Reshaping a minibinder against an HNH endonuclease

The surface our binder covers is built from helices and loops. The helices offer tyrosines, nonpolar side chains and a scattering of polar groups, while the loops present serines, a proline and a pair of arginines. The protein is an HNH endonuclease, and the sequence here may be just one domain of it.

The target: MGKKMSKRRQAIFDKSNGVCWYCGDPLANVRWHEDHFFPIRRNGDGTCMSPELDVEENKVPSCAPCNKLKSSLPLEIFRDYIYNFIDSLNKYTNQYKFAKRYGQLQENRHPVVFWFEKNKKKVVIPGVNDGSENEANDSVESSNPA

The starting binder, 71 residues long: QPPIDLSTEEGQKEFAKIARKMLKEAGHPGAKEGHVNKWDVIKVAYDLLDDGIIEIDEKDIEKLAEKIASQ

The predicted pose of the binder on its target:
């Protein structure tokens, strides 16, 4: 592919050696996004509510599907959202129910573990998350059974 | 245009109507029958909060979503 990334964008891409921070899919030659790992919020006037999080240290590379699904969700909410998809499929999706009924798939209900966790990667923002792994000071409780 | 204030019962009812419509239009499972699950409602709340359409303390989102999903 002939297009050059800026040095700034390349540095983000290299944080995961060119894979999605969450699912691990390769990002070379596909559209990918600089995701704020700790989500930022904006006031009604467009100013950032948490400017300390609007920094390059808080940006990770994400594939378009993961970026769209995570959006501005806190990490543990994003995890629980994914974990609970099987319940929705079983309740509402006849194709899924029949595939399962006739042995064309099996459910493996495991805790959701992201690529960055499997690979022991961390997002560290000096003066914000004082060495705490992958959490900001504003956290939301998870219902994901571990 | 001011965000919908979800600290009020009127704002919560308006949000619930919007969320159900969005989930139905997106084809989420069960939405045609009026069912919404808590996690889909949470996702909508964060999307609308990020877009400045609603105003709510983030710590209150899960409780509101549970209330809406139980209706």
């Amino acid at each position: 592919m002939g297009k050059k990334m800026s040095k700034r964008r390349q540095a983000i891409f290299d944080k995961s050696n060119g894979v999605c921070w969450y699912c691990g899919d390769p990002l070379a030659n596909v559209r990918w996004h600089e995701d704020h790992f700790f989500p930022i919020r904006r006031n009604g006037d467009g100013t950032c509510m948490s400017p300390e999080l609007d920094v390059e240290e808080n940006k990770v590379p994400s594939c378009a599907p993961c970026n769209k699904l995570k959006s501005s969700l806190p990490l543990e909410i994003f995890r629980d959202y994914i974990y609970n998809f099987i319940d929705s499929l079983n309740k509402y999706t006849n194709q899924y129910k029949f595939a399962k009924r006739y042995g064309q798939l099996q459910e493996n209900r495991h805790p959701v573990v992201f690529w960055f966790e499997k690979n022991k990667k961390k997002v560290v923002i000096p003066g914000v998350n004082d060495g705490s792994e992958n959490e900001a000071n504003d956290s939301v409780e998870s219902s994901n059974p571990a | 245009q001011p965000p919908i204030d979800l600290s009020t019962e009127e704002g919560q009812k308006e949000f619930a109507k919007i969320a159900r419509k969005m989930l139905k239009e997106a084809g989420h499972p069960g939405a045609k029958e009026g069912h919404v699950n808590k996690w889909d409602v949470i996702k909508v709340a964060y999307d609308l909060l990020d877009d400045g359409i609603i105003e709510i303390d983030e710590k209150d989102i899960e409780k509101l979503a549970e209330k809406i999903a139980s209706q």

Every structure and binding outcome we discuss comes from computation, and none has been measured.

At the outset, the binder's second helix makes most of the contacts, running from the target's Tyr81 and Asn84 across Leu73 and Pro74 to Ser71 and Ser72. Each step modifies the best design so far and is compared with it.

We begin with Tyr46Ile, which is predicted to weaken binding. The binder's Tyr46, in the second helix, rests against the target's Arg41, Leu73 and Pro74 and makes a backbone hydrogen bond with Ser72. With isoleucine, the binder cannot be placed reliably, so we can only suspect that a short, branched chain covers this patch poorly. Tyrosine stays.

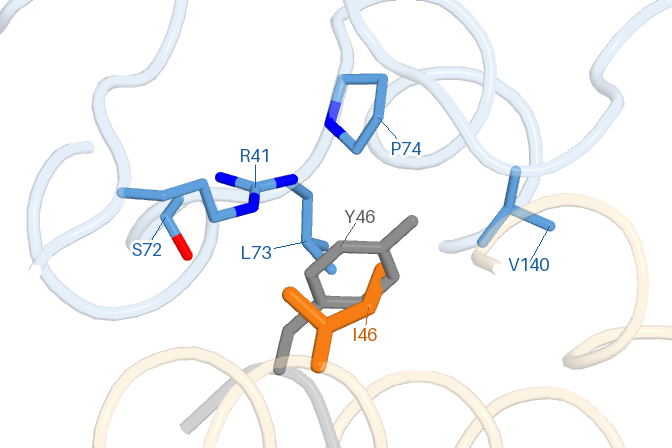
Tyr46Ile near the target's Arg41, Ser72, Leu73 and Pro74, with the old side chain gray, the new one orange and target residues blue. Here and below, any dashes link polar atoms that lie close in one sampled model; only those that persist from model to model count as bonds in the text.

Next, Gly30Met/Trp39Thr ranks far worse and is dropped. The binder's Gly30 lies in a loop without lasting target contact, whereas Trp39, in the second helix, lies against the target's Asp80, Tyr81 and Asn84. Again the modelled placement is uncertain. Losing the large ring is a plausible cause, but we cannot separate the two replacements.

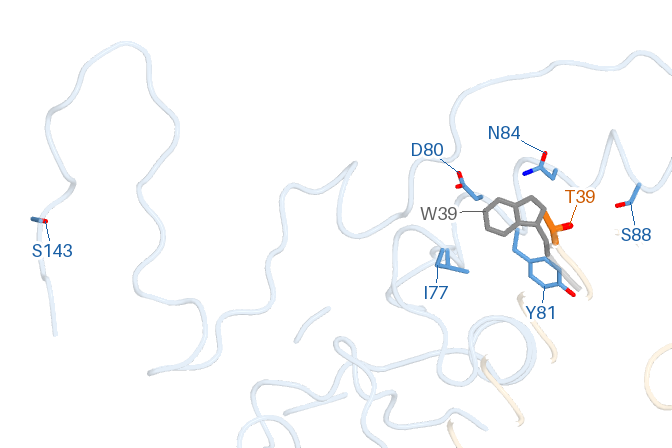
Trp39Thr beside the target's Asp80, Tyr81 and Asn84.

With Asp50Ser, the design is predicted to bind much more tightly. The aspartate, further along the second helix, simply leaned on the target's Ser72. Serine hydrogen-bonds to Ser72 and to the backbone of Ile40, and its own backbone bonds to that of Arg42. A small, uncharged polar residue seems to fit between these target loops. Elsewhere, the binder's Asn37 gains a hydrogen bond to the target's Ser88, and Tyr46 gives up its backbone bond to Ser72 but reaches Ile77. We carry Ser50 forward.

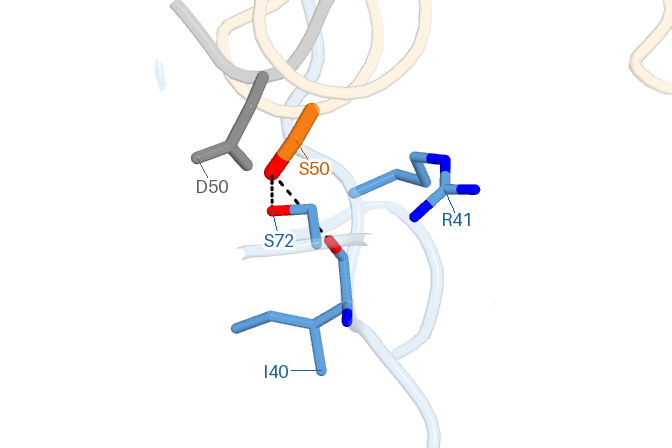
Asp50Ser with the target's Ile40, Arg41 and Ser72.

Asp57Glu is predicted to be neutral. Neither acid makes a persistent target contact from this binder loop, so the extra length presumably has nothing to act on. We keep aspartate.

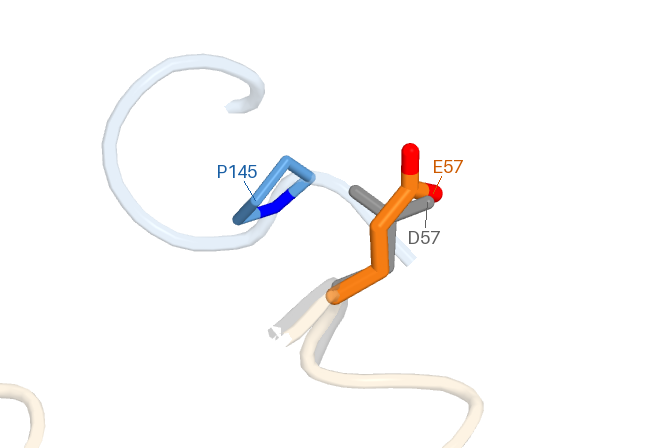
Asp57Glu with the target's Pro145.

The replacement Asn37Asp is computed to be favorable and joins the design. From the loop before the second helix, both residues hydrogen-bond to the target's Ser88 and lie against Tyr92. A carboxylate may accept that bond more strongly than an amide, but the contacts themselves do not explain the gain.

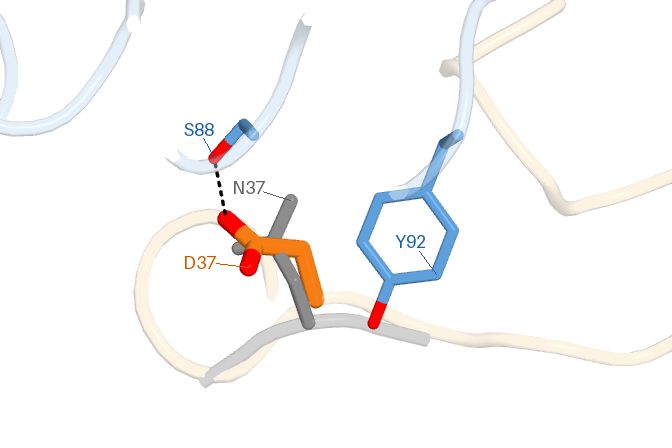
Asn37Asp beside the target's Ser88 and Tyr92.

Now Asp57Glu is tried with Asp37 in place, and it ranks about the same. The binder's residue 57 still has no lasting partner on the target, and it remains aspartate.

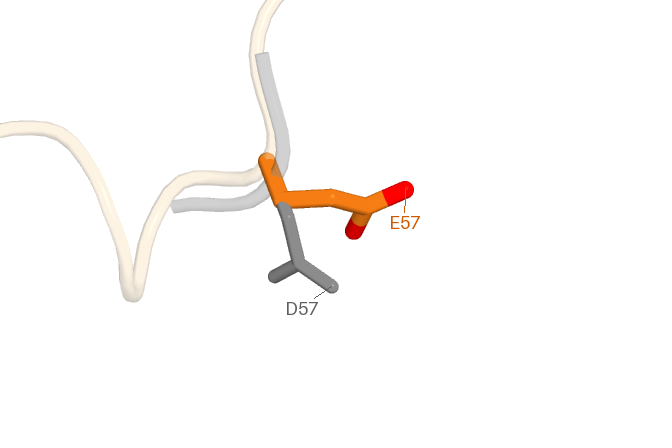
Asp57Glu, with no target residue near enough to draw.

At the binder's amino terminus, Gln1Asn leaves predicted binding essentially unchanged. Glutamine only grazes the target's Gly44, and the shorter asparagine loses even that. So faint a contact apparently matters little, and Gln1 is retained.

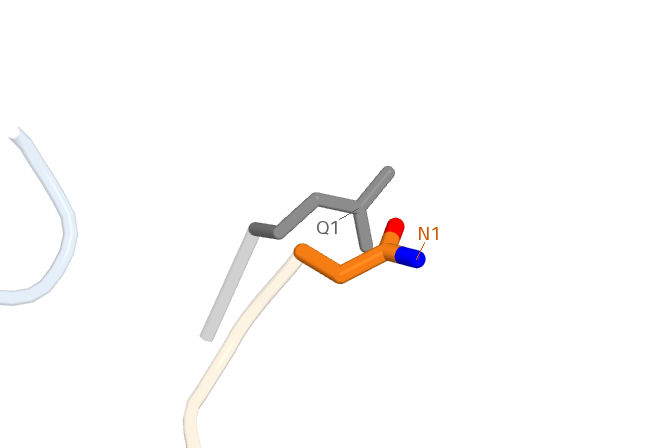
Gln1Asn, with no target residue in drawing range.

Tyr46Trp ranks level with the best design so far. Tryptophan covers the same target residues as tyrosine now does, Leu73, Pro74 and Ile77, which suggests that either aromatic ring suits this nonpolar patch. Meanwhile the binder's Ser50 loses its hydrogen bonds to the target's Ile40 backbone and Ser72, perhaps offsetting any benefit from a larger ring. We stay with tyrosine.

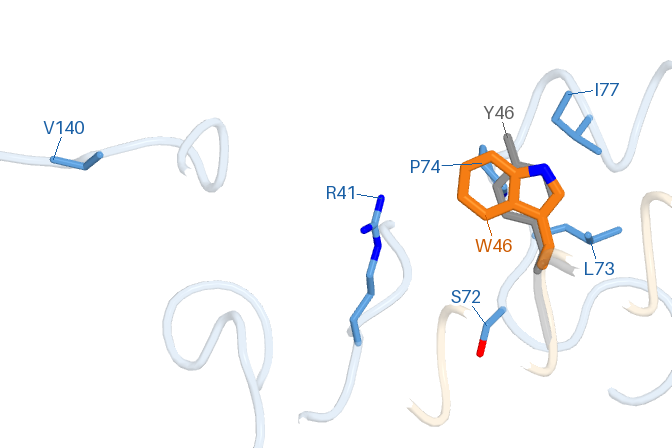
Tyr46Trp with the target's Leu73, Pro74 and Ile77.

Trp39Ser is predicted to be strongly deleterious. Of the target's Asp80, Tyr81 and Asn84, serine reaches only Tyr81. The binder's Asp37 picks up a salt bridge to the target's Lys91 and a hydrogen bond to Tyr92, but these evidently fall short of compensating. With the change made alone, we have good reason to think the broad tryptophan ring matters, and we keep it.

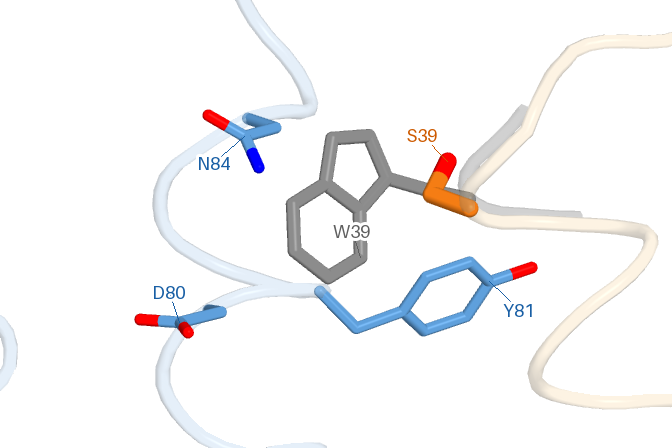
Trp39Ser facing the target's Asp80, Tyr81 and Asn84.

With Ser50Glu, the design is predicted to bind more weakly. Glutamate merely rests on the target's Ser72, and this position's hydrogen bonds to Ile40, Arg42 and Ser72 disappear, while the binder's Tyr46 recovers its backbone bond to Ser72. That resembles the original aspartate arrangement. Both acids seem to fit less well than serine, despite the target's nearby arginines, so Ser50 remains.

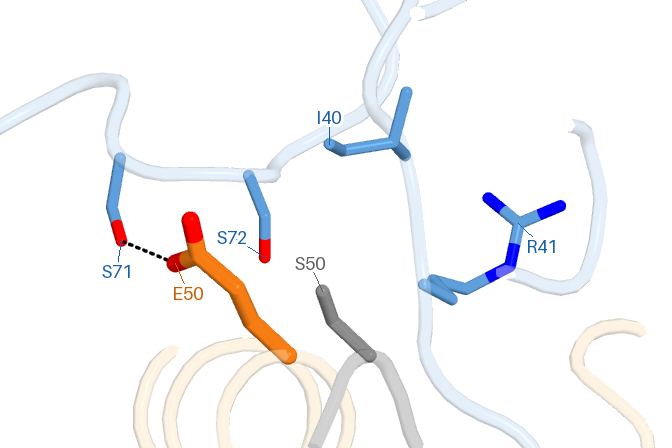
Ser50Glu among the target's Ile40, Arg41, Ser71 and Ser72.

In the binder's third helix, Glu58Leu is computed to be unfavorable. Glutamate forms a salt bridge with the target's Arg41. Leucine lies against Arg41, Asp138 and Val140 but cannot pair with a charge. Touching more residues apparently does not repay the lost bridge, and we leave glutamate in place.

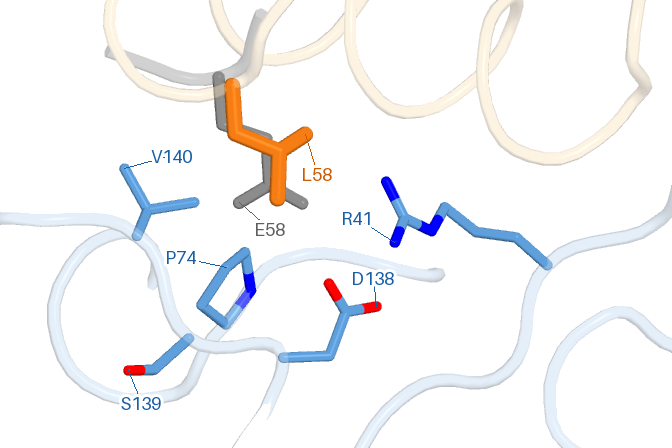
Glu58Leu with the target's Arg41, Asp138 and Val140.

Trp39Phe ranks worse and is set aside. Phenylalanine holds on to the target's Tyr81 and Asn84 but misses Asp80, and the binder's Asp37 loses its hydrogen bond to Ser88. The predicted penalty is milder than with serine, suggesting that a single ring does part of the job of tryptophan's two.

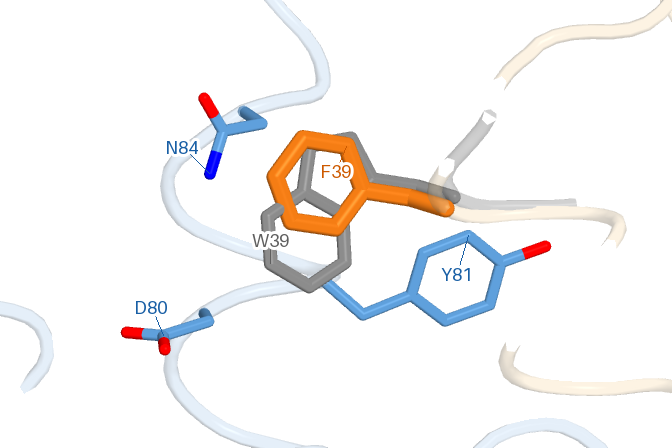
Trp39Phe alongside the target's Asp80, Tyr81 and Asn84.

Tyr46Glu is predicted to weaken binding greatly. The binder shifts on the target, and residue 46 leaves Leu73, Pro74 and Ile77 to hydrogen-bond with the target's His33. The binder's Leu49 also loses contact with the target's Arg41. A carboxylate is costly to bury against nonpolar groups, which may explain the move. We discard this replacement.

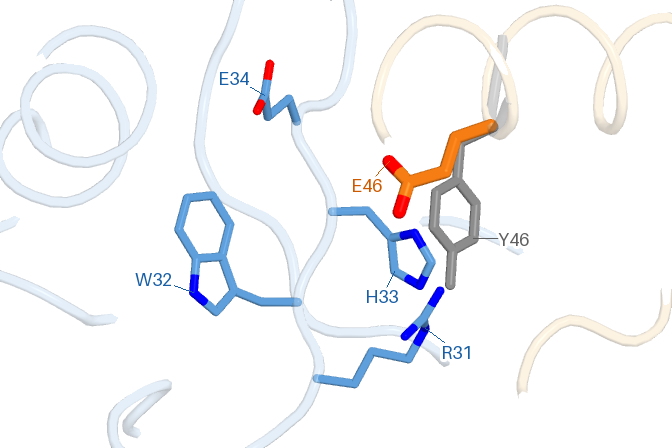
Tyr46Glu near the target's Arg31, Trp32, His33 and Glu34, with the old binder laid onto the new pose.

The pair Ile42Val/Asp51Glu is predicted to be neutral. Both positions are in the second helix and only skim the target before and after, residue 42 at Ile77 and residue 51 at Arg42 and Asn43. The binder's Asp37 loses its hydrogen bond to the target's Ser88, and Ser50 loses the one to Ile40, without an evident net cost. Neither replacement is adopted here.

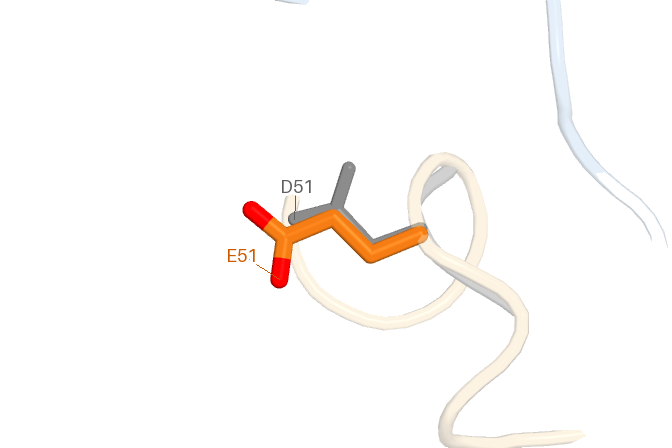
Asp51Glu from Ile42Val/Asp51Glu, with no target residue close enough to show.

His28Ala/Asp51Glu is predicted to be beneficial, and both replacements go forward. The binder's His28, in a loop, brushes the target's Tyr81, whereas alanine has no lasting contact. Glu51 stays at the fringe of the target's Arg42 and Asn43, and Ser50 loses its bond to the Ile40 backbone. These contacts do not account for the gain, and since neither replacement is tested alone, the credit belongs to the pair.

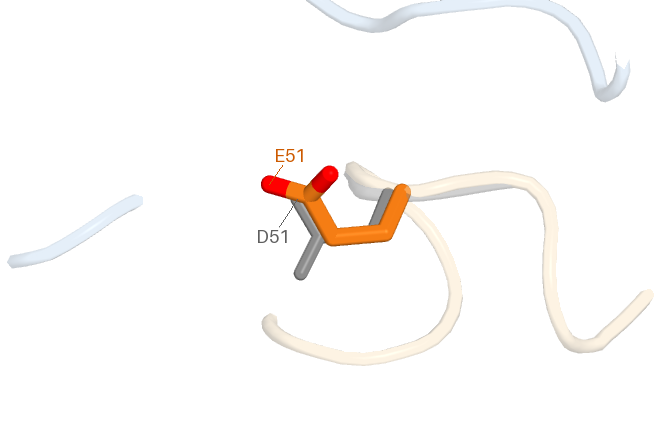
Asp51Glu from His28Ala/Asp51Glu, with no target residue near enough to appear.

We turn to Tyr46Leu, which ranks worse. Leucine keeps contact with the target's Leu73 but loses Pro74 and Ile77. Being nonpolar is apparently insufficient here, and a broad ring seems needed to span the patch. Tyr46 stays.

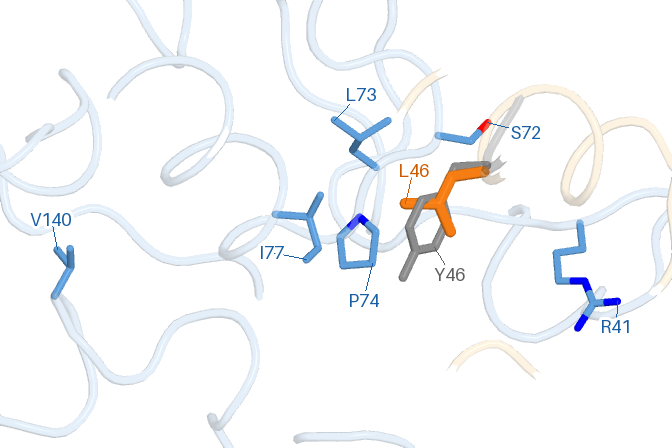
Tyr46Leu beside the target's Leu73, Pro74 and Ile77.

The charge reversal Glu58Arg is predicted to be deleterious. The salt bridge from position 58 to the target's Arg41 disappears, and the new arginine lies against the target's Glu141. The binder's Glu55 takes over pairing with Arg41, while its Lys43 loses a hydrogen bond to the backbone of the target's Lys68. Together with the leucine result, this points to a preference for an acid at 58, so we retain it.

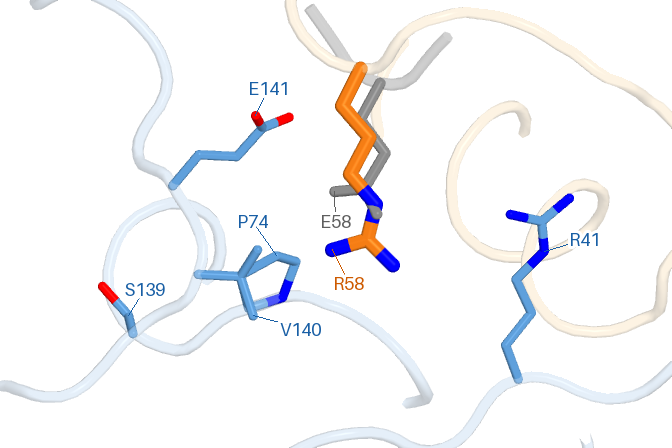
Glu58Arg with the target's Arg41, Val140 and Glu141.

Tyr46Met/Leu49Val is computed to be highly unfavorable and is not kept. Methionine reaches the target's Leu73 and Pro74 but not Ile77. One helical turn away, the binder's Leu49 had rested against the target's Arg41, and the shorter valine only grazes Arg41 and Arg42. Both positions lose contact, and we cannot divide the penalty between them.

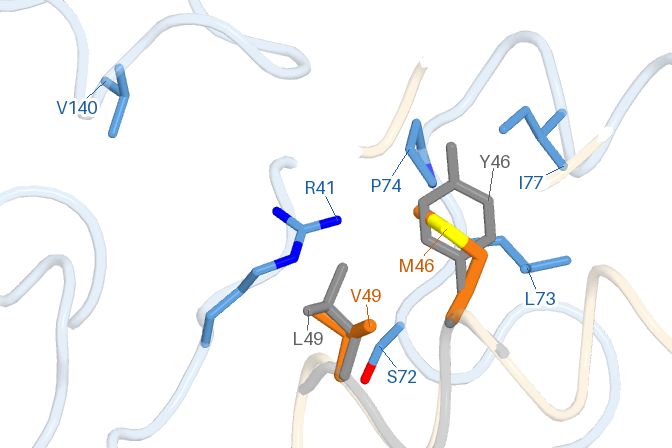
Tyr46Met/Leu49Val with the target's Arg41, Leu73, Pro74 and Ile77.

With Ile42Leu/Leu49Ile, the design is predicted to bind more weakly, so we drop the pair. The binder's residue 42 trades a faint contact with the target's Ile77 for one with Leu73, and residue 49 still lies against Arg41. Side-chain shape may matter, but the contacts offer no clear explanation.

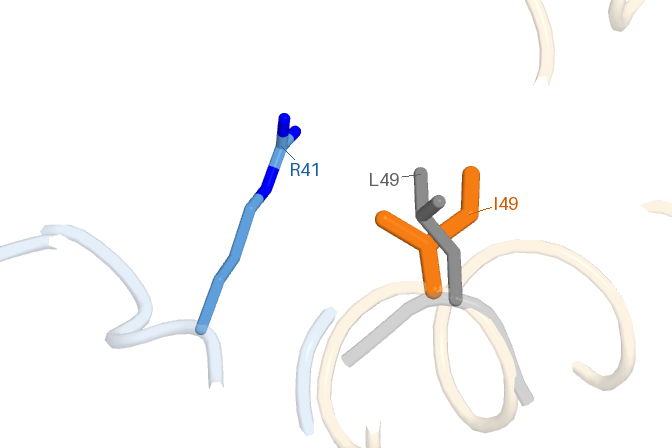
Leu49Ile beside the target's Arg41.

The best design overall therefore carries His28Ala/Asn37Asp/Asp50Ser/Asp51Glu. It is predicted to bind much more tightly than the starting binder, and its interface is modelled with confidence.

The final sequence: QPPIDLSTEEGQKEFAKIARKMLKEAGAPGAKEGHVDKWDVIKVAYDLLSEGIIEIDEKDIEKLAEKIASQ

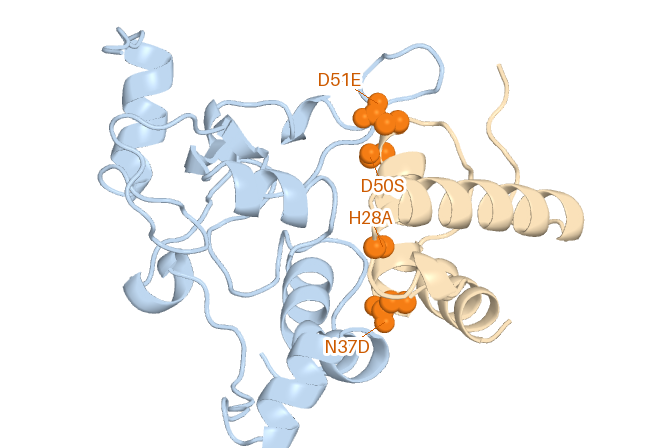
The whole final complex, with the target pale blue, the binder pale orange and the side chains that differ from the start as orange spheres.

So what does this target want from a binder? The predictions favor two large aromatic residues on the second helix: tryptophan at 39 against the target's Asp80, Tyr81 and Asn84, and tyrosine at 46 over Leu73, Pro74 and Ile77, where tryptophan does about as well. They favor a small, polar serine at 50, bonding to the target's Ser72 and Arg42 backbone, and glutamate at 58 to pair with Arg41. Aspartate is preferred to asparagine at 37, beside the target's Tyr92, and Ala28 with Glu51 is favored as a pair. Leu49 against the target's Arg41 is worth keeping, though it is never changed alone.

Other binder contacts in the final model are untested: Pro29 and His35 against the target's Tyr92, Asp40 bonding to Tyr81, Asp47 bonding to Ser71, and Lys43 bonding to the Lys68 backbone while lying along Leu69, Leu73 and Tyr81. The conservative changes at binder positions 1 and 57 make little predicted difference. What the predictions tell us to avoid is a smaller side chain at 39, an aliphatic or acidic one at 46, an acid at 50, and giving up the negative charge at 58.